# Editing a minibinder against a lipocalin-like protein

The target was a lipocalin-like domain-containing protein from Chitinophagaceae: MKNILLFGFFFCTLAGCKKIIESTQENLVVKAMTDGQWKVTRFKRDTADVTANFAPYLFQFRTDNTVEALNNNAVESKGSWAADAAARTIVSSFNNNAALTLQLLNGTWTITNNSWTFVEAIQTVNGEVRTLRLDK

The starting design was a 77-residue minibinder: DRLEILLFKRKFEQYEDFFRENGSPEEFEDFRRDFDEVFDNGGGEEEFRRFMRRFLEIFEQMDGEQREQIFQMYIPA

Modelled complex:
């Protein structure tokens, strides 16, 4: 849908309705992310496709802002995540002891396309453009 | 701004049958009353909060295709 949602723009400024709209949008994003487990189905570093490195992983997002990387259905690593619906971003952070593949997910991802069942996102890290697709 | 509210209201009305089918009769009547208070009766912040809360409750009952249609309305690509 390309129509601008009236809630976000019409109830702008200091009105409490703007905060309600933003809170509802974030609630919907959180519900989508925390419902089920996600698989990385595309990860590119510039033009290099490194999706296969993510093959063993499923990701469980939780409402307490944690995300678990599951390897063969066992938790391998825990990170944190947060959504900002107004900025259209999802931030994630796995610590520096996590597998290097998981650390590729760190940072602020700008959402470029989405549905209830997939997310496409982009991030630039030190000049390298990274693209990500998650499916569930 | 008023035009955009009317366009949203019109889009929401297109999904009225969907909301009726996915809630109990009582939940749908409560939802509709809250909707009318916001859009037809000049409701304020509390009425709008109640409307959005009711919407989320109905959204949790939707199936996958229904969720997709509504999700895109609020979280556009």
């Amino acid at each position: 849908m390309k129509n601008i949602l009236l809630f976000g723009f019409f109830f702008c400024t200091l009105a409490g309705c703007k905060k309600i709209i933003e809170s509802t949008q974030e609630n919907l994003v959180v519900k989508a992310m925390t419902d089920g487990q996600w698989k990385v189905t595309r990860f590119k570093r510039d033009t290099a496709d490194v999706t296969a490195n993510f093959a063993p992983y499923l990701f469980q997002f939780r409402t307490d802002n944690t995300v678990e990387a599951l390897n063969n259905n066992a938790v391998e690593s825990k990170g944190s995540w947060a959504a900002d619906a107004a900025a259209r971003t999802i931030v994630s952070s796995f610590n520096n002891n996590a597998a290097l593949t998981l650390q590729l997910l760190n940072g602020t991802w700008t959402i470029t396309n989405n549905s209830w069942t997939f997310v496409e996102a982009i991030q630039t890290v030190n000049g390298e453009v990274r693209t990500l697709r998650l499916d569930k | 701004d008023r035009l955009e509210i009317l366009l949203f209201k019109r889009k929401f009305e297109q999904y009225e049958d969907f909301f009726r089918e996915n809630g109990s009769p009582e939940e749908f009547e409560d939802f509709r009353r809250d909707f009318d208070e916001v859009f037809d009766n000049g409701g304020g912040e509390e009425e709008f909060r109640r409307f959005m809360r009711r919407f989320l409750e109905i959204f949790e009952q939707m199936d996958g295709e229904q969720r997709e249609q509504i999700f895109q309305m609020y979280i556009p690509a």

The target site comprised a helical stretch, where nonpolar Ile20, Ile21 and Leu28 lay among polar and charged residues, and a strand-and-loop region including Arg88, Asn114 and Trp116. Every structure and binding effect described here was predicted by computation, not measured. Each trial edited the best binder so far, called the parent sequence.

## Trial 1: L7F, F59V and E60K

These edits changed Leu7 in helix 1 and Phe59 and Glu60 in helix 3. The starting binder could not be placed reliably on the target, so their contacts were unknown. What the edits produced was weaker predicted binding, and they were discarded. The variant could not be placed either, leaving no contacts to explain the result.

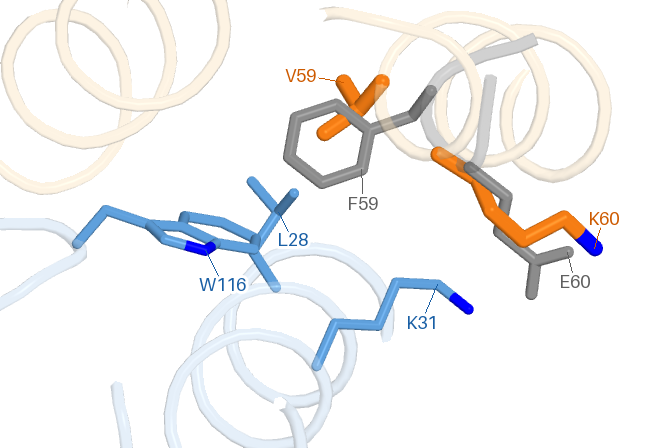
F59V and E60K with target Leu28, Lys31 and Trp116, showing old side chains in gray, new ones in orange and target residues in blue. Here and below, any dashes link polar atoms that lie close in one sampled model; only those that persist from model to model count as bonds in the text.

## Trial 2: F48M and I75L

Phe48 in helix 3 and Ile75 in the tail likewise had no known partners. With F48M and I75L, the binder ended up binding better in the model, and both were kept.

A definite pose emerged. Met48 lay against target Cys17, Ile20 and Ile21, while Leu75 made a backbone hydrogen bond to target Arg88. Flexible methionine may have fitted the nonpolar patch better than a rigid ring, although neither edit was tested alone.

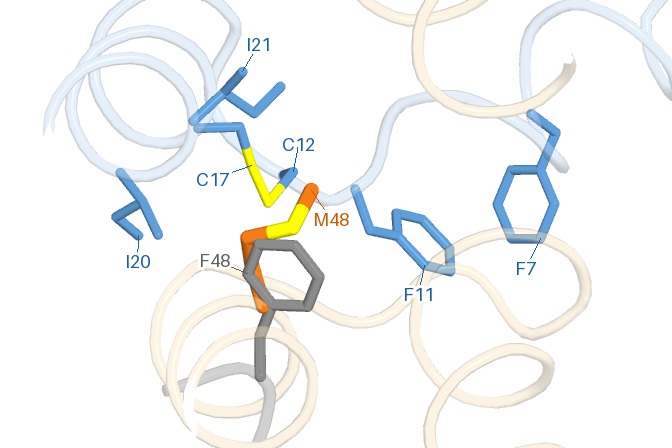
F48M with target Cys17, Ile20 and Ile21.

## Trial 3: E45T, F59W and E68Y

In helix 3, Glu45 hydrogen-bonded to target Thr13, and Phe59 touched target Leu28 and Trp116. Glu68 in helix 4 hydrogen-bonded to the target's Ser115–Thr117 loop. Introduced together, the edits were a large setback for predicted binding and were rejected.

No reliable pose remained. Disrupted hydrogen bonds or crowding by larger rings could have been responsible.

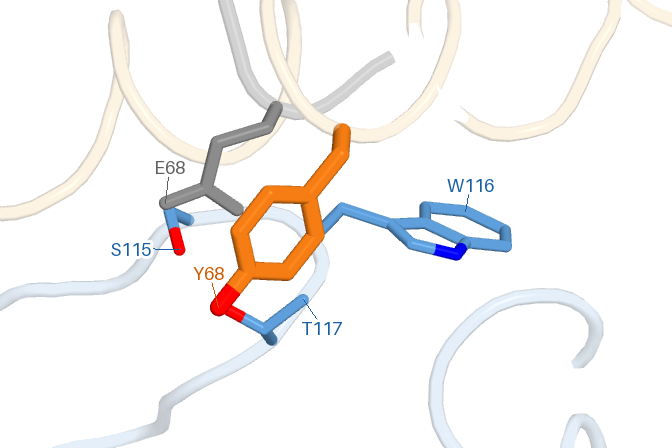
E68Y, overlaid on the parent's pose, with target Ser115, Trp116 and Thr117.

## Trial 4: E4F, R67K and A77N

Glu4 in helix 1 formed a salt bridge with target Lys18, Arg67 in helix 4 touched target Trp116, and terminal Ala77 grazed target Arg88. According to the model, the edits likely enhanced binding, and all were carried forward.

Phe4 spread across target Lys18, Ile21 and Glu22. Lys67 and Asn77 kept their predecessors' contacts, while binder Tyr74 drew back from target Gln25. The ring's broader packing plausibly outweighed the lost salt bridge, since even charged side chains offer nonpolar stems.

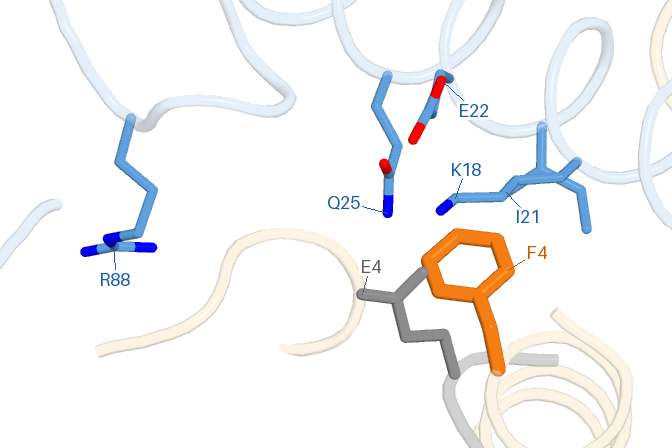
E4F with target Lys18, Ile21 and Glu22.

## Trial 5: F39N and L56Q

Phe39 in helix 2 had no lasting target contact, whereas Leu56 in helix 3 rested on target Thr24 and Leu28. The predicted effect of replacing both was a much looser hold, so the parent sequence stood.

The binder shifted. Asn39 met target Cys12, Gln56 met target Asn27 and Lys31, and binder Asp1 lost its salt bridge to target Lys18. Phe39 may have supported the binder's own fold, but the two effects could not be separated.

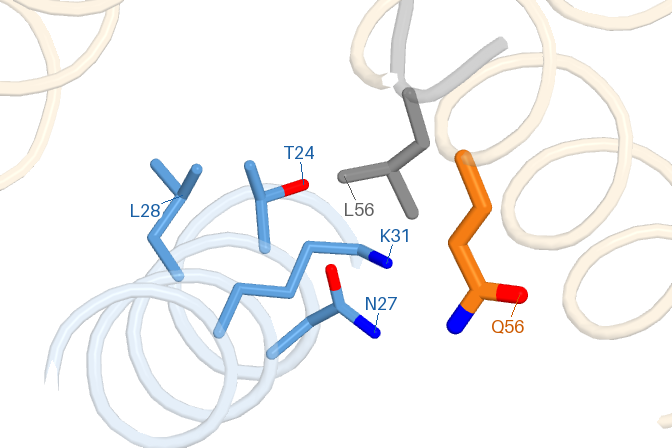
L56Q with target Thr24, Asn27, Leu28 and Lys31.

## Trial 6: D1W, K67W and F71Y

Terminal Asp1 paired with target Lys18. In helix 4, Lys67 touched target Trp116, and Phe71 nestled among target Leu28, Ala32, Ser115 and Trp116. The edits yielded a far looser binder in the prediction and were dropped.

The variant had no dependable placement. Burying a tyrosine hydroxyl, accommodating two tryptophans or losing the charge pair might each have been costly.

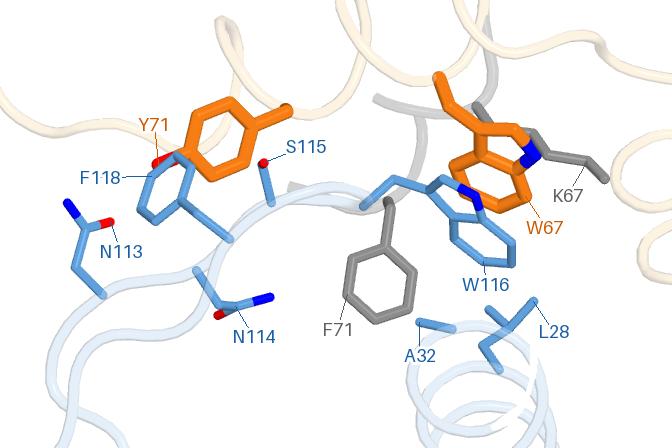
F71Y and K67W, overlaid on the parent's pose, with target Leu28, Ala32 and Trp116.

## Trial 7: G42A, E45L and P76V

Loop residue Gly42 brushed target Gly8 and Phe11, and Pro76 in the tail brushed target Arg88. Glu45 bonded to target Thr13 and lay against target Gly16 and Ile20. What these edits produced was much weaker computed binding, and none was kept.

The pose became uncertain. Leucine could not supply glutamate's hydrogen bond, and replacing glycine and proline may have altered the loop shapes.

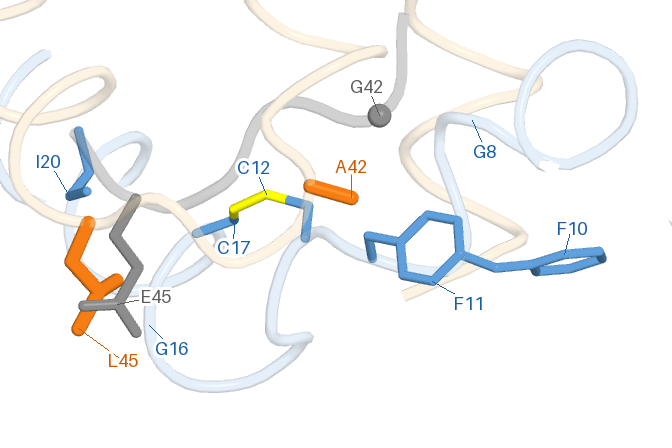
E45L and G42A, overlaid on the parent's pose, with target Phe11, Gly16 and Ile20.

## Trial 8: L56E, E60D and Y74F

Leu56 touched target Thr24 and Leu28, Glu60 paired with target Lys31, and Tyr74 in helix 4 grazed target Gln25. With these edits, the binder ended up with better predicted binding and became the parent sequence.

Glu56 hydrogen-bonded to target Asn27, and Asp60 preserved the salt bridge. Phe74 settled against target Leu28 and made a backbone hydrogen bond to target Gln25. Removing the hydroxyl may have helped seat the ring. Position 56 evidently could accept a polar residue, so polarity there was insufficient to explain trial 5.

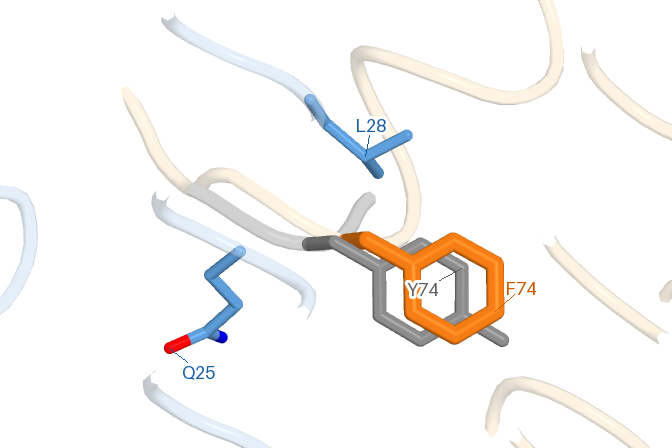
Y74F with target Gln25 and Leu28.

## Trial 9: G23L

Gly23 sat in a binder loop without persistent target contact. Introduced alone, G23L was an improvement for predicted binding and was retained.

Leu23 found no target partner either, and a backbone hydrogen bond between binder Gly43 and target Cys12 disappeared. The contacts did not explain the gain, although reduced loop flexibility was one possibility.

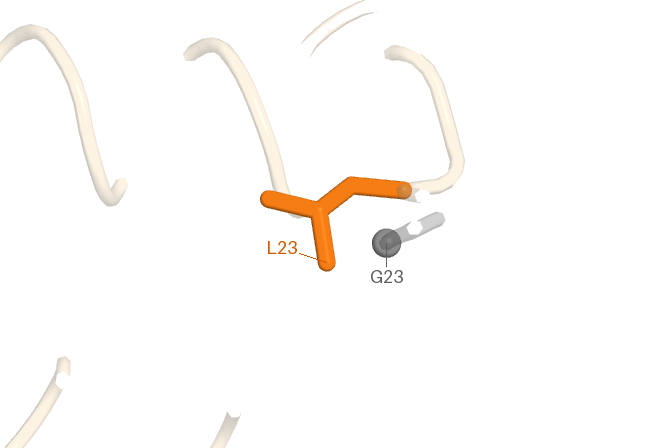
G23L, with the old binder overlaid on the new pose and no target residue near enough to draw.

## Trial 10: L3P, F55L and E65D

Phe55 in helix 3 touched target Leu28, while Leu3 in helix 1 and Glu65 in helix 4 had no regular target partners. The model indicated that the edits likely enhanced binding, and they entered the parent sequence.

None of the new residues steadily touched the target. However, binder Ile5 reached target Cys17 and binder Phe8 reached target Gln25, while binder Glu56 lost a salt bridge to target Lys31. Repacking within the binder may have repositioned helix 1.

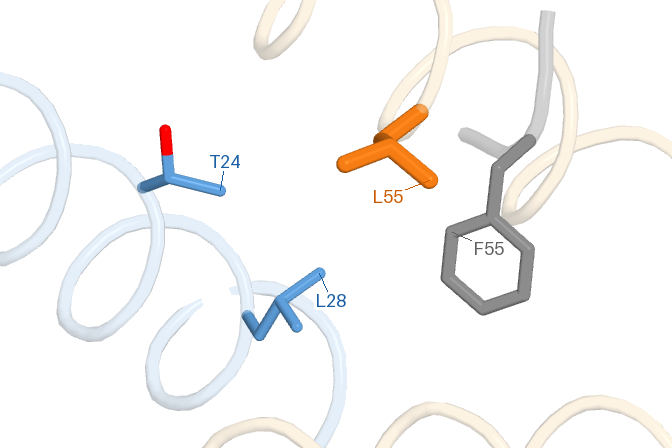
F55L with target Thr24 and Leu28.

## Trial 11: R32S, F39L and G44A

Arg32 and Phe39 in helix 2 lacked stable target contacts, and loop residue Gly44 skimmed target Cys12 and Cys17. After the edits, the computed hold was neither appreciably tighter nor looser, and the parent sequence stayed.

The replacements made no lasting contacts, and small gains and losses elsewhere apparently balanced. Leucine may have preserved a nonpolar role at position 39 that asparagine could not.

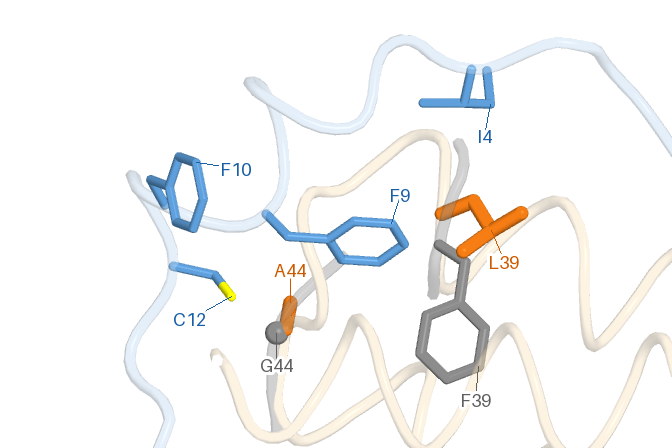
G44A and F39L with target Phe9, Phe10 and Cys12.

## Trial 12: R32P, V38I and M52Q

Arg32 and Val38 in helix 2 lay outside the interface, while Met52 in helix 3 covered target Ile20, Ile21 and Thr24. Applied together, the edits yielded a binder predicted to be much looser, and it was rejected.

Gln52 hydrogen-bonded to target Ser23 and Thr24 but left target Ile21. The new bonds may not have repaid the lost nonpolar packing, and proline could also have disrupted helix 2.

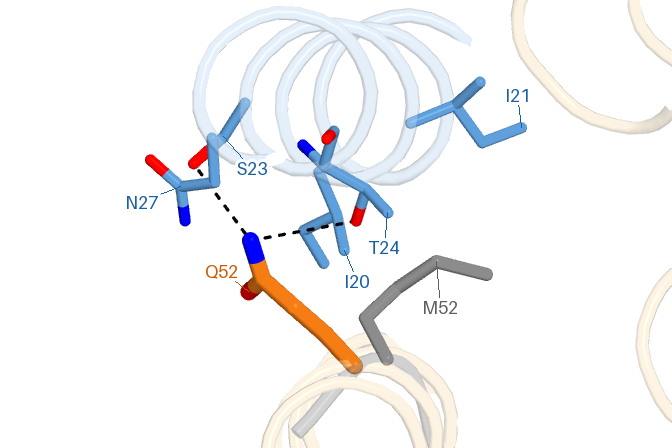
M52Q with target Ile20, Ile21, Ser23 and Thr24.

## Trial 13: R32N, R49F and I58L

Arg49 in helix 3 leaned on target Ile20; neither Ile58, in the same helix, nor Arg32 engaged the target. What the edits produced was tighter modelled binding, and all were adopted.

Phe49 only grazed target Ile20. Binder Glu56 gained a hydrogen bond to target Thr24, and binder Phe8 left target Gln25. The benefit may have been indirect, since the new ring added no evident packing.

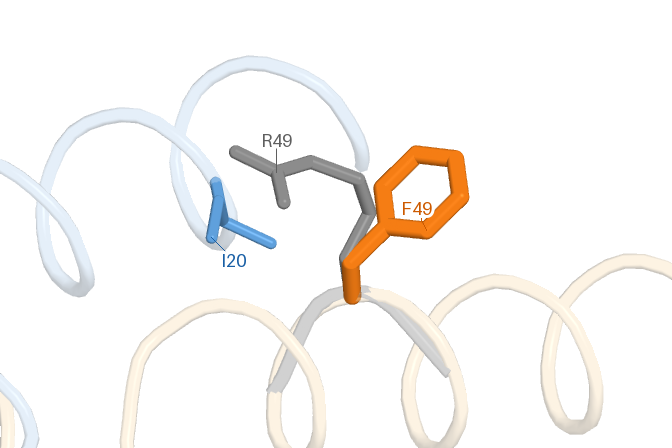
R49F with target Ile20.

## Trial 14: D1E, F4M and F59Y

Asp1 touched target Lys18, Phe4 spanned target Lys18, Ile21 and Glu22, and Phe59 met target Leu28, Lys31 and Trp116. With these edits, the binder ended up binding worse in the model, so they were set aside.

Glu1 moved to target Leu14, Met4 missed target Glu22, and Tyr59 exchanged packing against target Trp116 for a hydrogen bond. Reduced packing was a plausible cause.

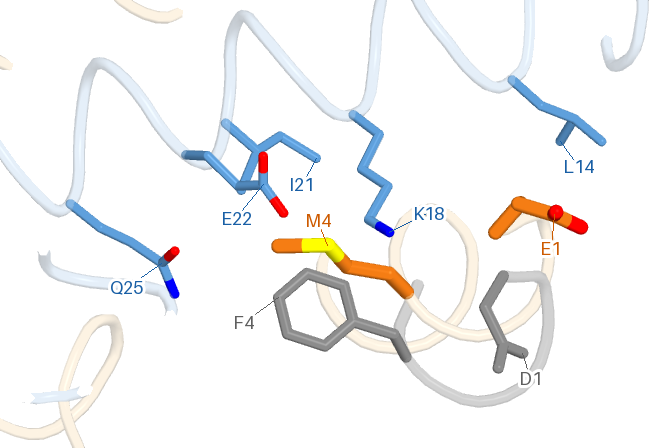
F4M and D1E with target Leu14, Lys18, Ile21 and Glu22.

## Trial 15: F4Y

This edit added a hydroxyl to the ring lying across target Lys18, Ile21 and Glu22. Introduced alone, F4Y was roughly neutral for predicted binding, and Phe4 remained.

Tyr4 kept those contacts and hydrogen-bonded to target Gln25. That bond perhaps only replaced comparable bonds to water.

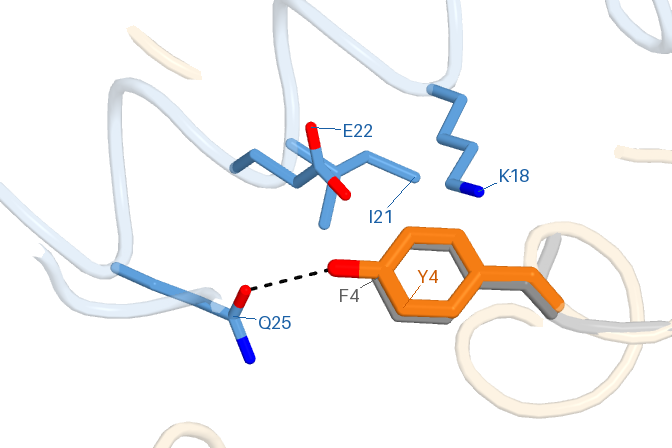
F4Y with target Lys18, Ile21, Glu22 and Gln25.

## Trial 16: F4E, E68R and F71L

Phe4 covered the same patch, Glu68 bonded to the backbone of target Trp116, and Phe71 bridged the target's helix and loop. By the model's account, the edits likely diminished binding, and they were discarded.

Glu4 regained its salt bridge but lost target Ile21 and Glu22. Arg68 lacked the backbone bond, and Leu71 no longer reached target Ala32 or Ser115. Any of these losses could have contributed.

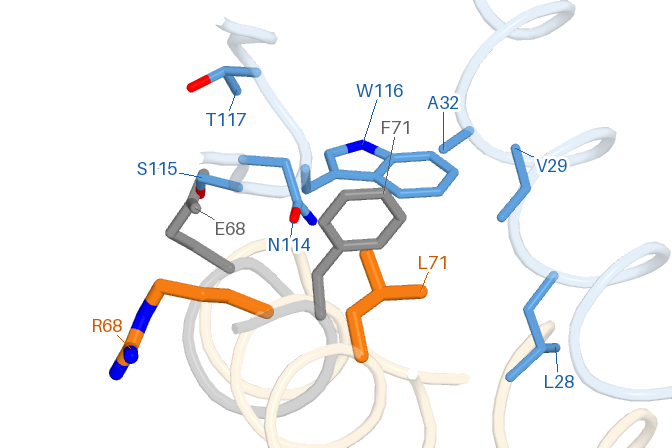
F71L and E68R with target Leu28, Ala32, Ser115 and Trp116.

## Trial 17: R2P, F4L and F49M

Arg2 in helix 1 touched target Leu14, Phe4 lay over target Lys18, Ile21 and Glu22, and Phe49 brushed target Ile20. The edits left the predicted hold about the same, and the parent sequence was retained.

Pro2 lost target Leu14 and Leu4 lost target Glu22, but Met49 sat more fully against target Ile20, possibly compensating.

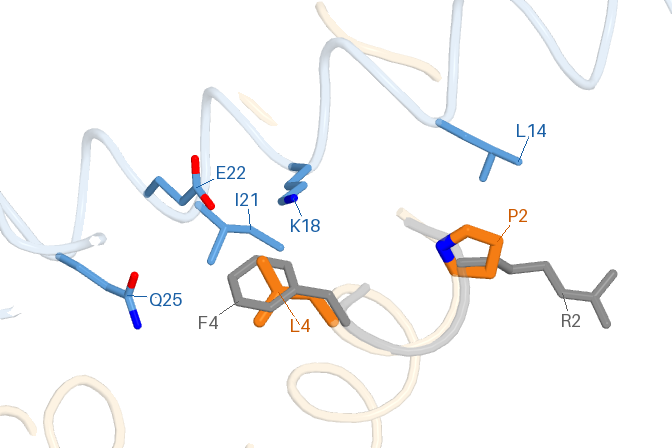
F4L and R2P with target Leu14, Lys18, Ile21 and Glu22.

## The final design and the target's preferences

The best design came from trial 13 and was predicted to bind far better than the start: DRPFILLFKRKFEQYEDFFRENLSPEEFEDFNRDFDEVFDNGGGEEEMFRFMRRLEELFDQMDGDQKEQIFQMFLPN

It carried L3P, E4F, G23L, R32N, F48M, R49F, F55L, L56E, I58L, E60D, E65D, R67K, Y74F, I75L and A77N.

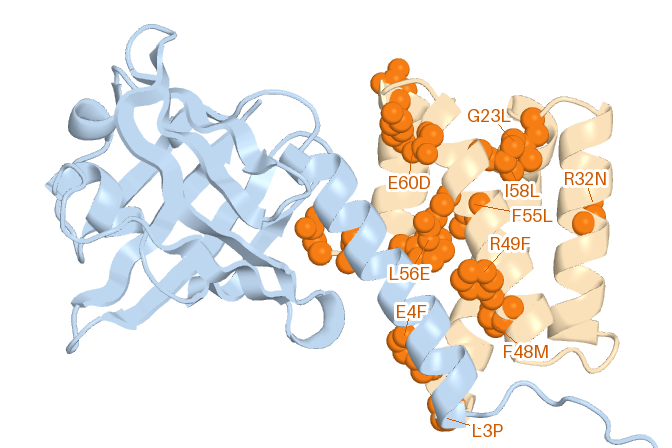
The final complex, with the target pale blue, the binder pale orange and side chains differing from the start as orange spheres.

The predictions favored nonpolar coverage of the target helix. Binder Met48 and Met52 covered target Ile20 and Ile21, while binder Phe59, Phe71 and Phe74 gathered around target Leu28, the first two also reaching target Trp116. Binder Leu75 extended the packing to target Val29. At binder position 4, phenylalanine and tyrosine served about equally, and leucine was tolerated in one combination.

The favored polar contacts used acidic binder residues: Glu56 with target Thr24 and Asn27, Asp60 with target Lys31, and Glu68 with the backbone of target Trp116.

The predictions disfavored variants that replaced binder Asp1, Glu45, Phe59, Glu68 or Phe71, made positions 39 or 52 polar, or put proline in helix 2, although these edits all came in groups and individual blame remained uncertain. Overall, they favored preserving nonpolar packing over trading it for extra hydrogen bonds.